Scientist: The target is a bacterial argininosuccinate lyase, possibly just one domain of it, and the binder is a 94-residue minibinder.

Target sequence: MRMKLLAGGMLLTLAAPALAENWDFVLVNKTGKTIKMVEVSVAGSGDWKKDKREEDQGPGTIKPGDDYTVHFEKDPKVCKYDVRMTFEGDETPIIWTGFDTCKFAFGDFALNGGTPSVKGT

Starting binder: SNMSEEDEEYIDSIMKRFLDFLIKKKDRILKKKKEGETIESIIRSAFANFKSKVRNAVDSIAEESPDGSMKNVTDEDLDKIKEKYVQEALKEFQ

The predicted pose of the binder on its target:
Amino acid sequence: MRMKLLAGGMLLTLAAPALAENWDFVLVNKTGKTIKMVEVSVAGSGDWKKDKREEDQGPGTIKPGDDYTVHFEKDPKVCKYDVRMTFEGDETPIIWTGFDTCKFAFGDFALNGGTPSVKGT
Amino acid sequence: SNMSEEDEEYIDSIMKRFLDFLIKKKDRILKKKKEGETIESIIRSAFANFKSKVRNAVDSIAEESPDGSMKNVTDEDLDKIKEKYVQEALKEFQ
Repeated sequence: MRMKLLAGGMLLTLAAPALAENWDFVLVNKTGKTIKMVEVSVAGSGDWKKDKREEDQGPGTIKPGDDYTVHFEKDPKVCKYDVRMTFEGDETPIIWTGFDTCKFAFGDFALNGGTPSVKGT
Repeated sequence: SNMSEEDEEYIDSIMKRFLDFLIKKKDRILKKKKEGETIESIIRSAFANFKSKVRNAVDSIAEESPDGSMKNVTDEDLDKIKEKYVQEALKEFQ
């Protein structure tokens, strides 16, 4: 019997990867503004969930040019998420749509004349 | 390998960004380490998953590029760059 088929990557399938894995994506703040809050939603669902904050990332702001590790309980079957940001001094959030979290680990989130754009890596 | 210097630099840069990401999450990774896992197995699994993302990105660029960008990037090319950063991650998790 081929036990190796069950031991390798298939063991990770059996071990409920969502419990152990925190590799969601890295937000790179190219907006030129200080981010106060980050939320994610399955693309088009509008079910916004706040990112989980690590203690070492400070009190919740992301300055222009900083990297920020976004954690959420990602559904491994869902690739595309919308990212919503609220900025210091502005109550109106801005939404980046359709970021492919299966294809990219990094997103350079920018505003071009106020229009959201993201470059994935 | 016939990978261009420009393609190699791009792939190297995104692998470096992933290394930096893992180092930033080191404490969380160590806290969540399960019985039976090794640091090496966790790191190698993370980079194997990330290489798959890089493969997909490389293939997408190659299909859409009229100038031949990424067309000559082999899995062996990716594996060599990946292994360099796996070794660096192992040092950093010591």

What is the site like?

Colleague: It is a set of strands bordered by loops. The binder's first two helices meet the target's V26, T69, A105 and F106, with acidic residues such as D108 and E54 also within reach. All structures and binding outcomes here are computed, not measured. Each variant is compared with its parent, the best design so far.

Scientist: Does R17H in the binder improve binding, or is it a liability?

Colleague: Neither; it's predicted to be neutral, so the parent stays. In helix 1, R17 lies against the target's F106 and forms a salt bridge with D108. Histidine keeps only the F106 contact. The binder shifts and loses its R28 bridge to target E54, but may compensate through new hydrogen bonds to the target's backbone and a bridge from its E64 to target K103.

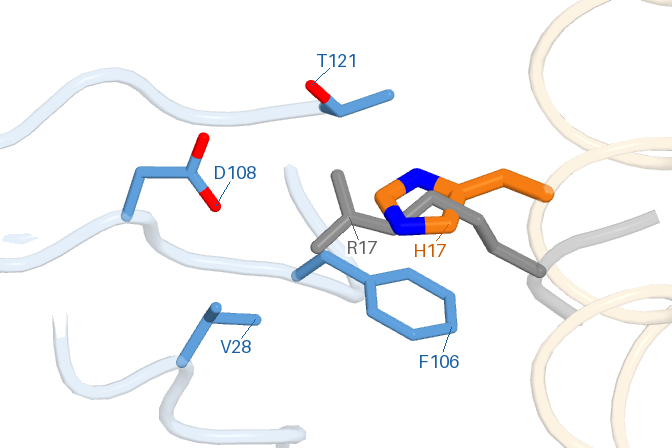
R17H near target V28, F106, D108 and T121, with the old side chain gray, the new one orange and target residues blue. These views use one predicted model apiece and draw its polar contacts as dashes; the text follows the consensus of the predictions, so the two can differ.

Scientist: Does the R17W variant show enhanced affinity over the parent?

Colleague: No, predicted affinity is diminished, and no reliable placement of the binder emerges. Tryptophan could in principle rest on the target's F106, but it is bulky and cannot pair with D108's charge.

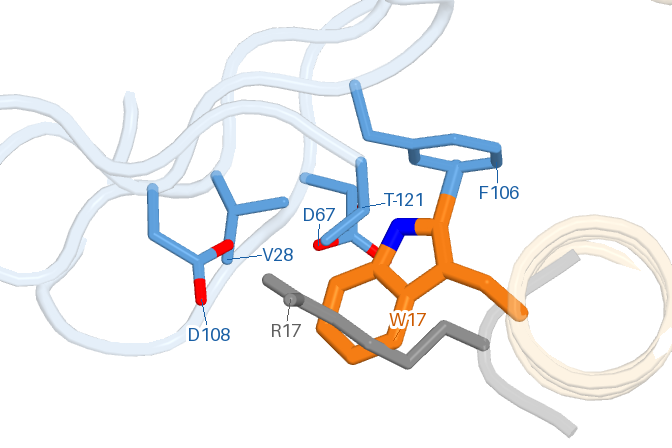
R17W near target V28, D67, F106, D108 and T121.

Scientist: Would you expect R17D to loosen the binder's hold?

Colleague: Yes, the modelled hold loosens, leaving the binding arrangement uncertain. Aspartate puts a short, negative side chain near the target's negative D108, so repulsion is a plausible cause.

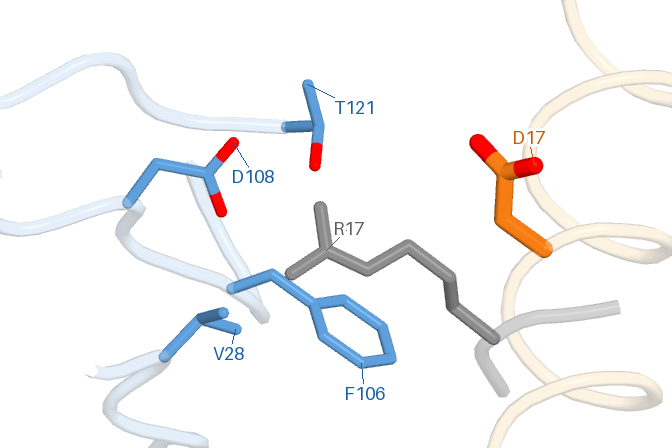
R17D near target V28, F106, D108 and T121.

Scientist: Does the K53E variant still hold onto the target as well as before?

Colleague: No, it's predicted to hold less well. K53, in helix 2, only grazes the target's C102, and the variant has no dependable pose. So faint a contact doesn't explain the decline, though a negative charge may suit this partly acidic surface poorly.

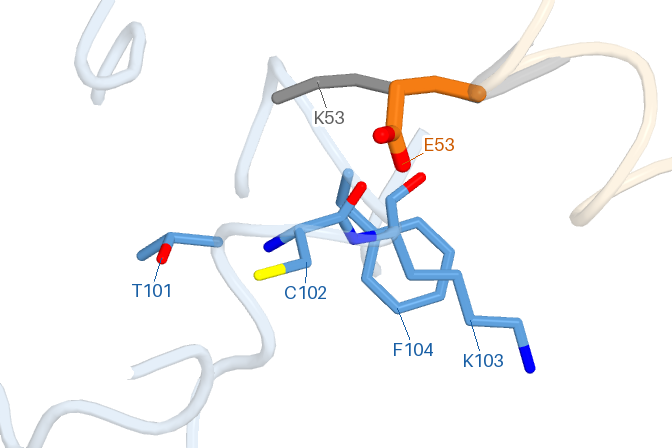
K53E laid onto the parent's pose, beside target T101, C102, K103 and F104.

Scientist: If we introduce I14N, should we expect the binder to improve?

Colleague: Yes, improvement is expected, and this variant becomes the parent. I14 in helix 1 packs against the target's T121, which the polar asparagine hardly reaches. The binder repositions: its R17 gains a hydrogen bond to T121, and its R28 bonds to the backbone of target D56 and rests against Q57. The benefit may come from that rearrangement.

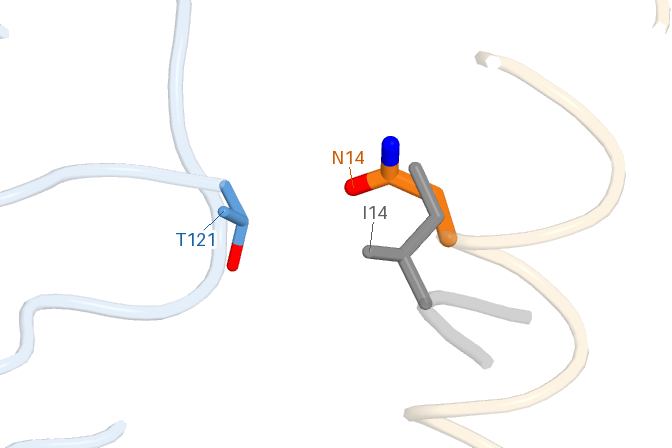
I14N beside target T121.

Scientist: What outcome would you anticipate for R17Y?

Colleague: A large decline in predicted binding. R17 now engages the target's F106, D108 and T121 together, and with tyrosine the binder finds no convincing position. A rigid, neutral ring probably cannot reproduce that combination.

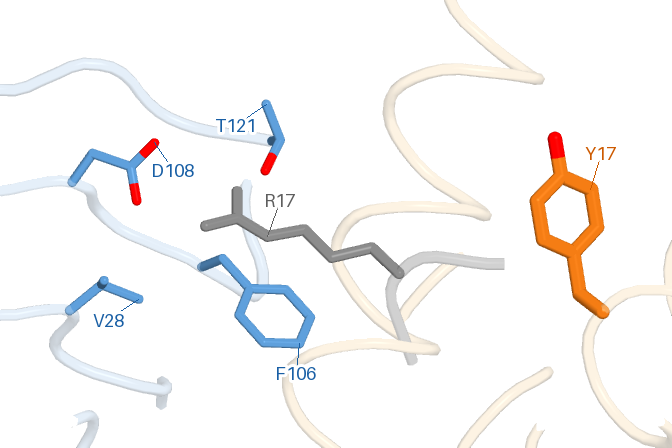
R17Y laid onto the parent's pose, near target V28, F106, D108 and T121.

Scientist: Is E5K a help to binding or a liability?

Colleague: Neither, by prediction, and it isn't kept. At this early position in helix 1, neither glutamate nor lysine makes lasting contact with the target, which likely explains why reversing the charge is tolerated.

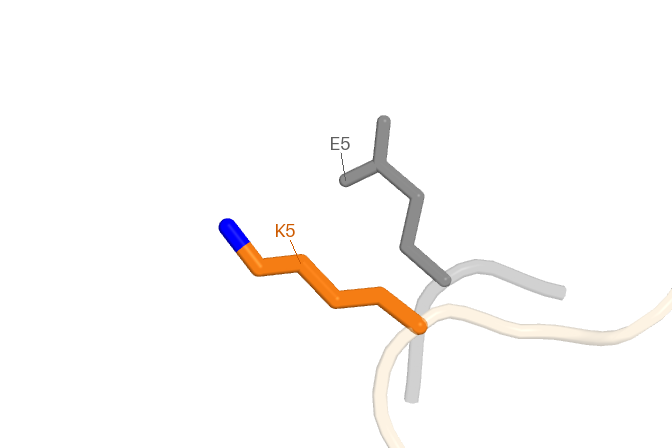
E5K, with no target residue close enough to draw.

Scientist: Does F21Y enhance affinity over the parent?

Colleague: No, computed affinity is comparable, so phenylalanine stays. F21 in helix 1 sits against the target's L19, V26, D67 and F106. In a shifted pose, tyrosine retains V26 and F106 and hydrogen-bonds to target E21 and T69. Those bonds may only repay the cost of taking its hydroxyl out of water.

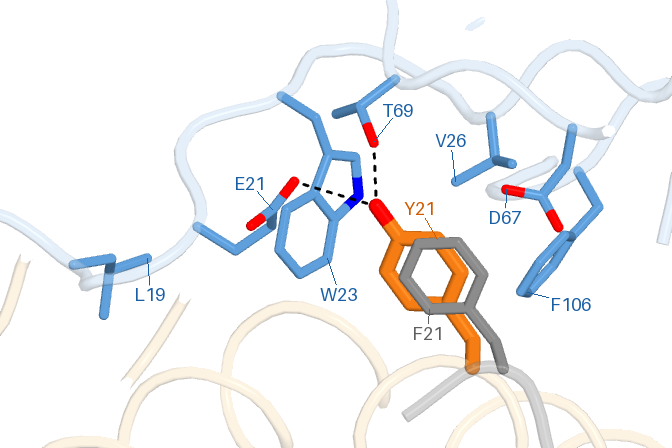
F21Y among target L19, E21, W23, V26, D67, T69 and F106.

Scientist: Would R28N loosen the hold?

Colleague: No, the predicted hold is about the same, and the parent stands. R28 in helix 1 has a salt bridge and backbone hydrogen bond with target D56 and leans on Q57. The shorter asparagine merely brushes target L19. As the binder shifts, its K32 leaves D56 while its F21 picks up target T69. Those contacts with the acidic loop appear dispensable.

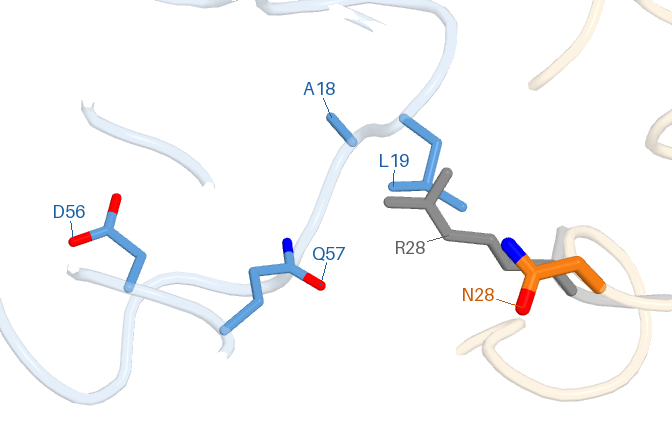
R28N near target A18, L19, D56 and Q57.

Scientist: Does the K25N variant hold on as well as the parent?

Colleague: Yes, about as well in the prediction, though it isn't adopted. Both side chains touch target L19 from helix 1, but neutral asparagine gives up lysine's salt bridge with target D67. Binder R28 also loses its grip on target D56. New contacts, from binder F21 to T69 and binder K24 to the G65 backbone, may offset this.

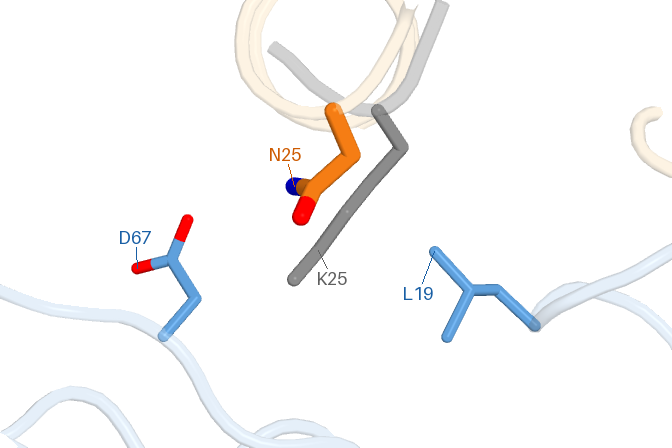
K25N beside target L19 and D67.

Scientist: Should we expect improvement from R17M?

Colleague: No, expect a steep decline, with no trustworthy pose. Methionine is long and flexible like arginine, but offers no charge for target D108 and no side-chain hydrogen bond donor for T121. Nonpolar packing alone seems insufficient here.

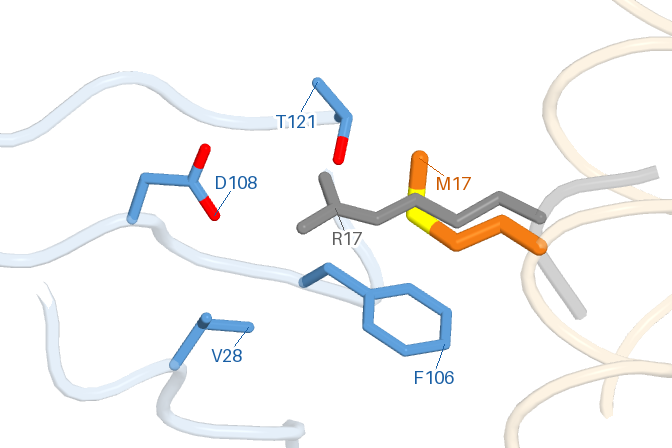
R17M near target V28, F106, D108 and T121.

Scientist: If you try K53A, what do you anticipate?

Colleague: A large drop in predicted binding. In this parent, K53 lies against the target's W23 and hydrogen-bonds to the backbone of W23 and D24. Alanine has neither the reach nor the amino group, and the binder's placement becomes uncertain. Together with K53E, this suggests that a long, positive side chain matters here.

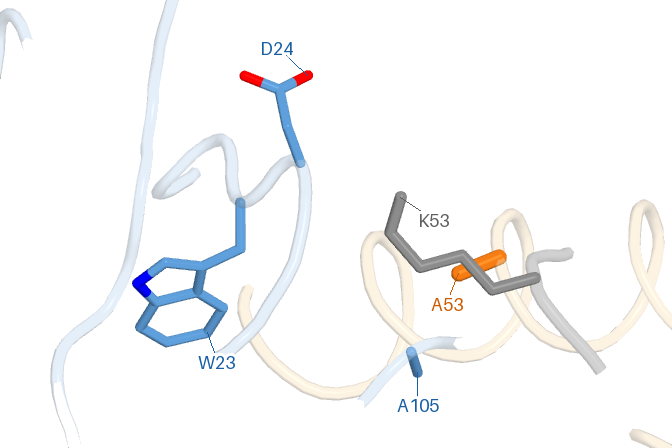
K53A near target W23, D24 and A105.

Scientist: Does R17K improve binding, or is it a liability?

Colleague: It's a predicted liability. Lysine preserves the packing with target F106, the bridge to D108 and the hydrogen bond to T121, so the contacts don't account for the loss. Arginine's broad, flat charged group may make them with better geometry.

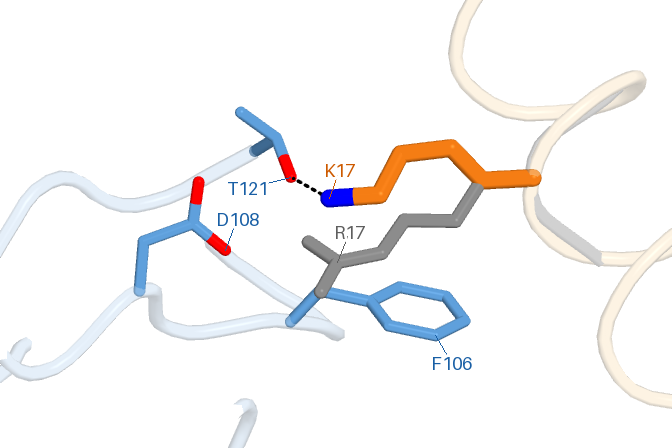
R17K with the parent laid onto the new pose, near target F106, D108 and T121.

Scientist: Does the F21L variant show enhanced affinity?

Colleague: No, its modelled affinity is comparable, and the parent is retained. The smaller leucine still meets target V26 and D67 but no longer L19 or F106, and binder R28 loses its bridge to D56. Given tyrosine's result too, a sizeable, largely hydrophobic side chain seems enough.

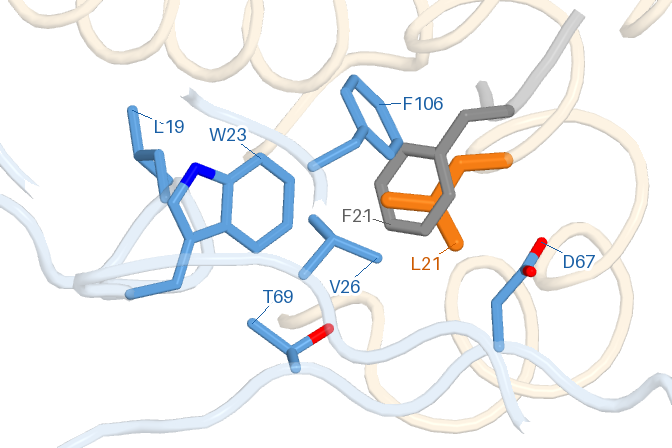
F21L among target L19, W23, V26, D67, T69 and F106.

Scientist: Would you expect N14Y to loosen the hold?

Colleague: No, the computed hold is essentially unchanged, so N14 stays. Where asparagine skims target T121, tyrosine packs against it and hydrogen-bonds to the backbone of K103, A105 and T121. The added contacts bring no evident gain, and it is unclear why.

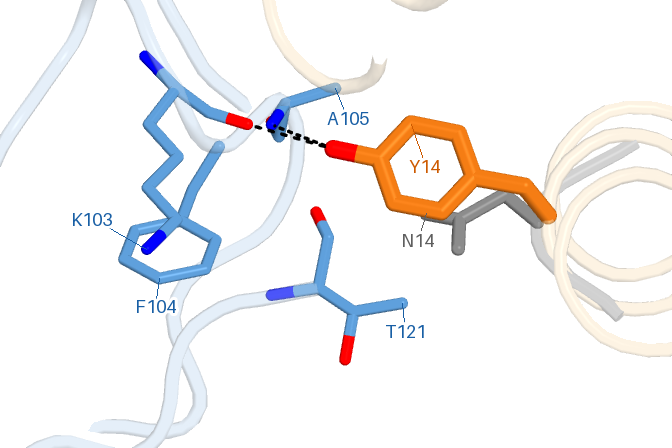
N14Y near target K103, F104, A105 and T121.

Scientist: With M3I, does the binder hold on as well as before?

Colleague: Yes, it's predicted to do about as well, and the substitution isn't carried forward. Neither side chain steadily engages the target from this loop. Elsewhere, binder F21 gains target T69 while binder R28, K53 and I61 give up contacts, apparently to little net effect.

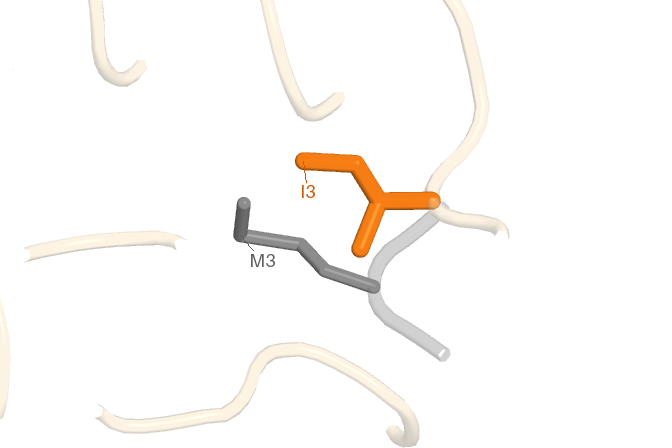
M3I, with no target residue close enough to draw.

Scientist: If we introduce K34V, should the binder improve?

Colleague: No, expect no meaningful change, leaving the same parent. This loop lysine has no stable partner on the target, and valine just grazes target L14. Binder K24 and K25 gain hydrogen bonds to the target's backbone at G65 and D67, without apparent benefit.

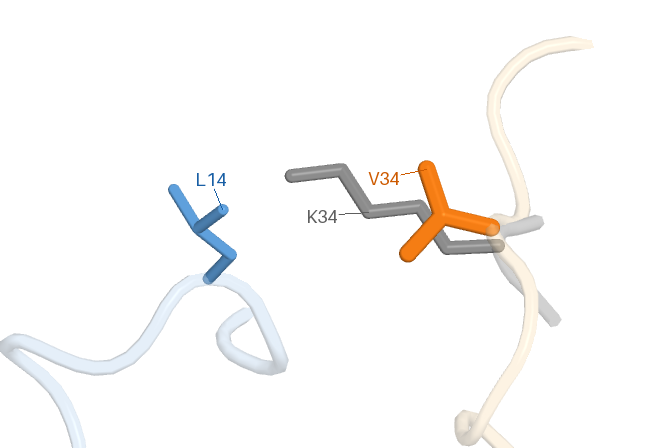
K34V with the parent laid onto the new pose, beside target L14.

Scientist: What would you anticipate from R17I?

Colleague: Much weaker predicted binding, with no clear pose. Isoleucine is short, branched and nonpolar, so it presumably cannot replace arginine's links to target D108 and T121.

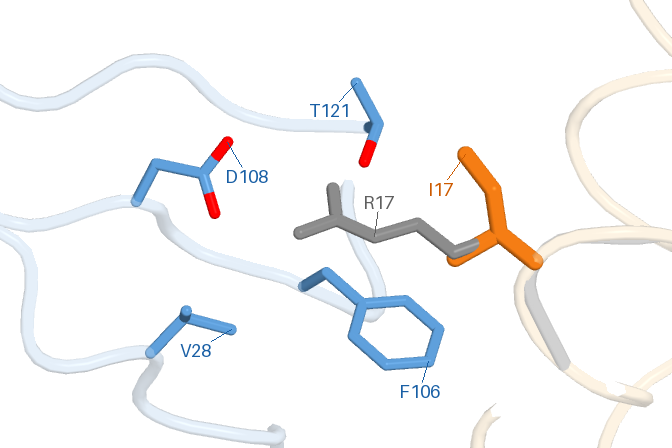
R17I laid onto the parent's pose, near target V28, F106, D108 and T121.

Scientist: Does F50Q improve binding, or is it a liability?

Colleague: It greatly improves predicted binding and is kept. F50 in helix 2 presses against the target's W23, A105 and F106, whereas glutamine only brushes A105. The binder resettles: its F21 gains target T69, and its K53 meets target C102 and bonds to the T101 backbone. Some packing on target W23 and D56 is lost. Perhaps the bulky ring obstructs a better overall fit.

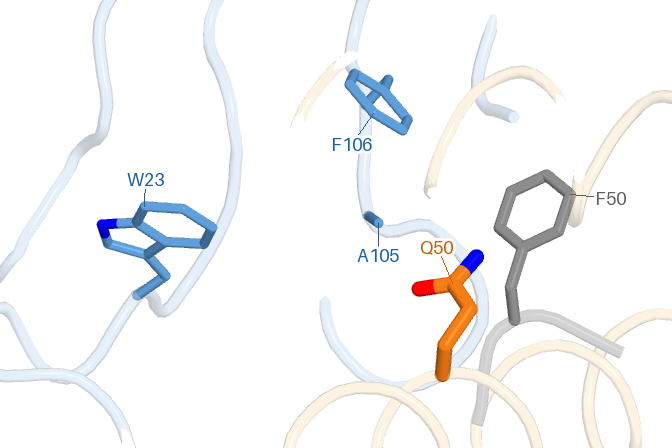
F50Q near target W23, A105 and F106.

Scientist: Which design ranks best overall?

Colleague: The one carrying I14N and F50Q. It is predicted to bind far better than the start, with a confidently modelled interface.

Its sequence: SNMSEEDEEYIDSNMKRFLDFLIKKKDRILKKKKEGETIESIIRSAFANQKSKVRNAVDSIAEESPDGSMKNVTDEDLDKIKEKYVQEALKEFQ

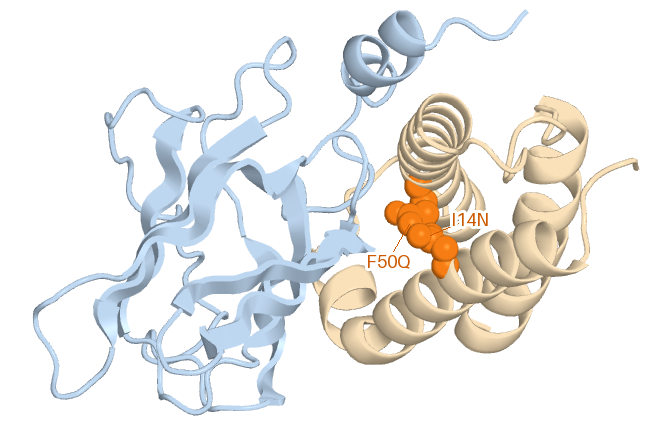
The whole final complex, target pale blue and binder pale orange, with the side chains from I14N and F50Q as orange spheres.

Scientist: So what does this target want from a binder?

Colleague: The predictions favor two long, positive anchors. Binder R17 lies on target F106, pairs with D108 and hydrogen-bonds to T121. Binder K53 bonds to the target's backbone at D24 and T101 and runs along C102 through A105. Avoid acidic or hydrophobic replacements at 17; even lysine falls short, and only histidine breaks even, in the starting design and with a shifted pose. At 53, avoid alanine and glutamate.

They also favor a hydrophobic face on helix 1, where F18, F21 and L22 together cover the target's W23, V26, T69 and F106; leucine or tyrosine also serves at 21. Binder R28 and K32 pair with the target's acidic E54 and D56, though R28 looks replaceable in an earlier parent, and binder N56 and S60 meet target K103.

At 14, the predictions prefer asparagine or tyrosine to isoleucine, and at 50, glutamine to phenylalanine. Avoid assuming that more hydrophobic packing helps there: side chains with a polar group seem to let the rest of the interface fit better.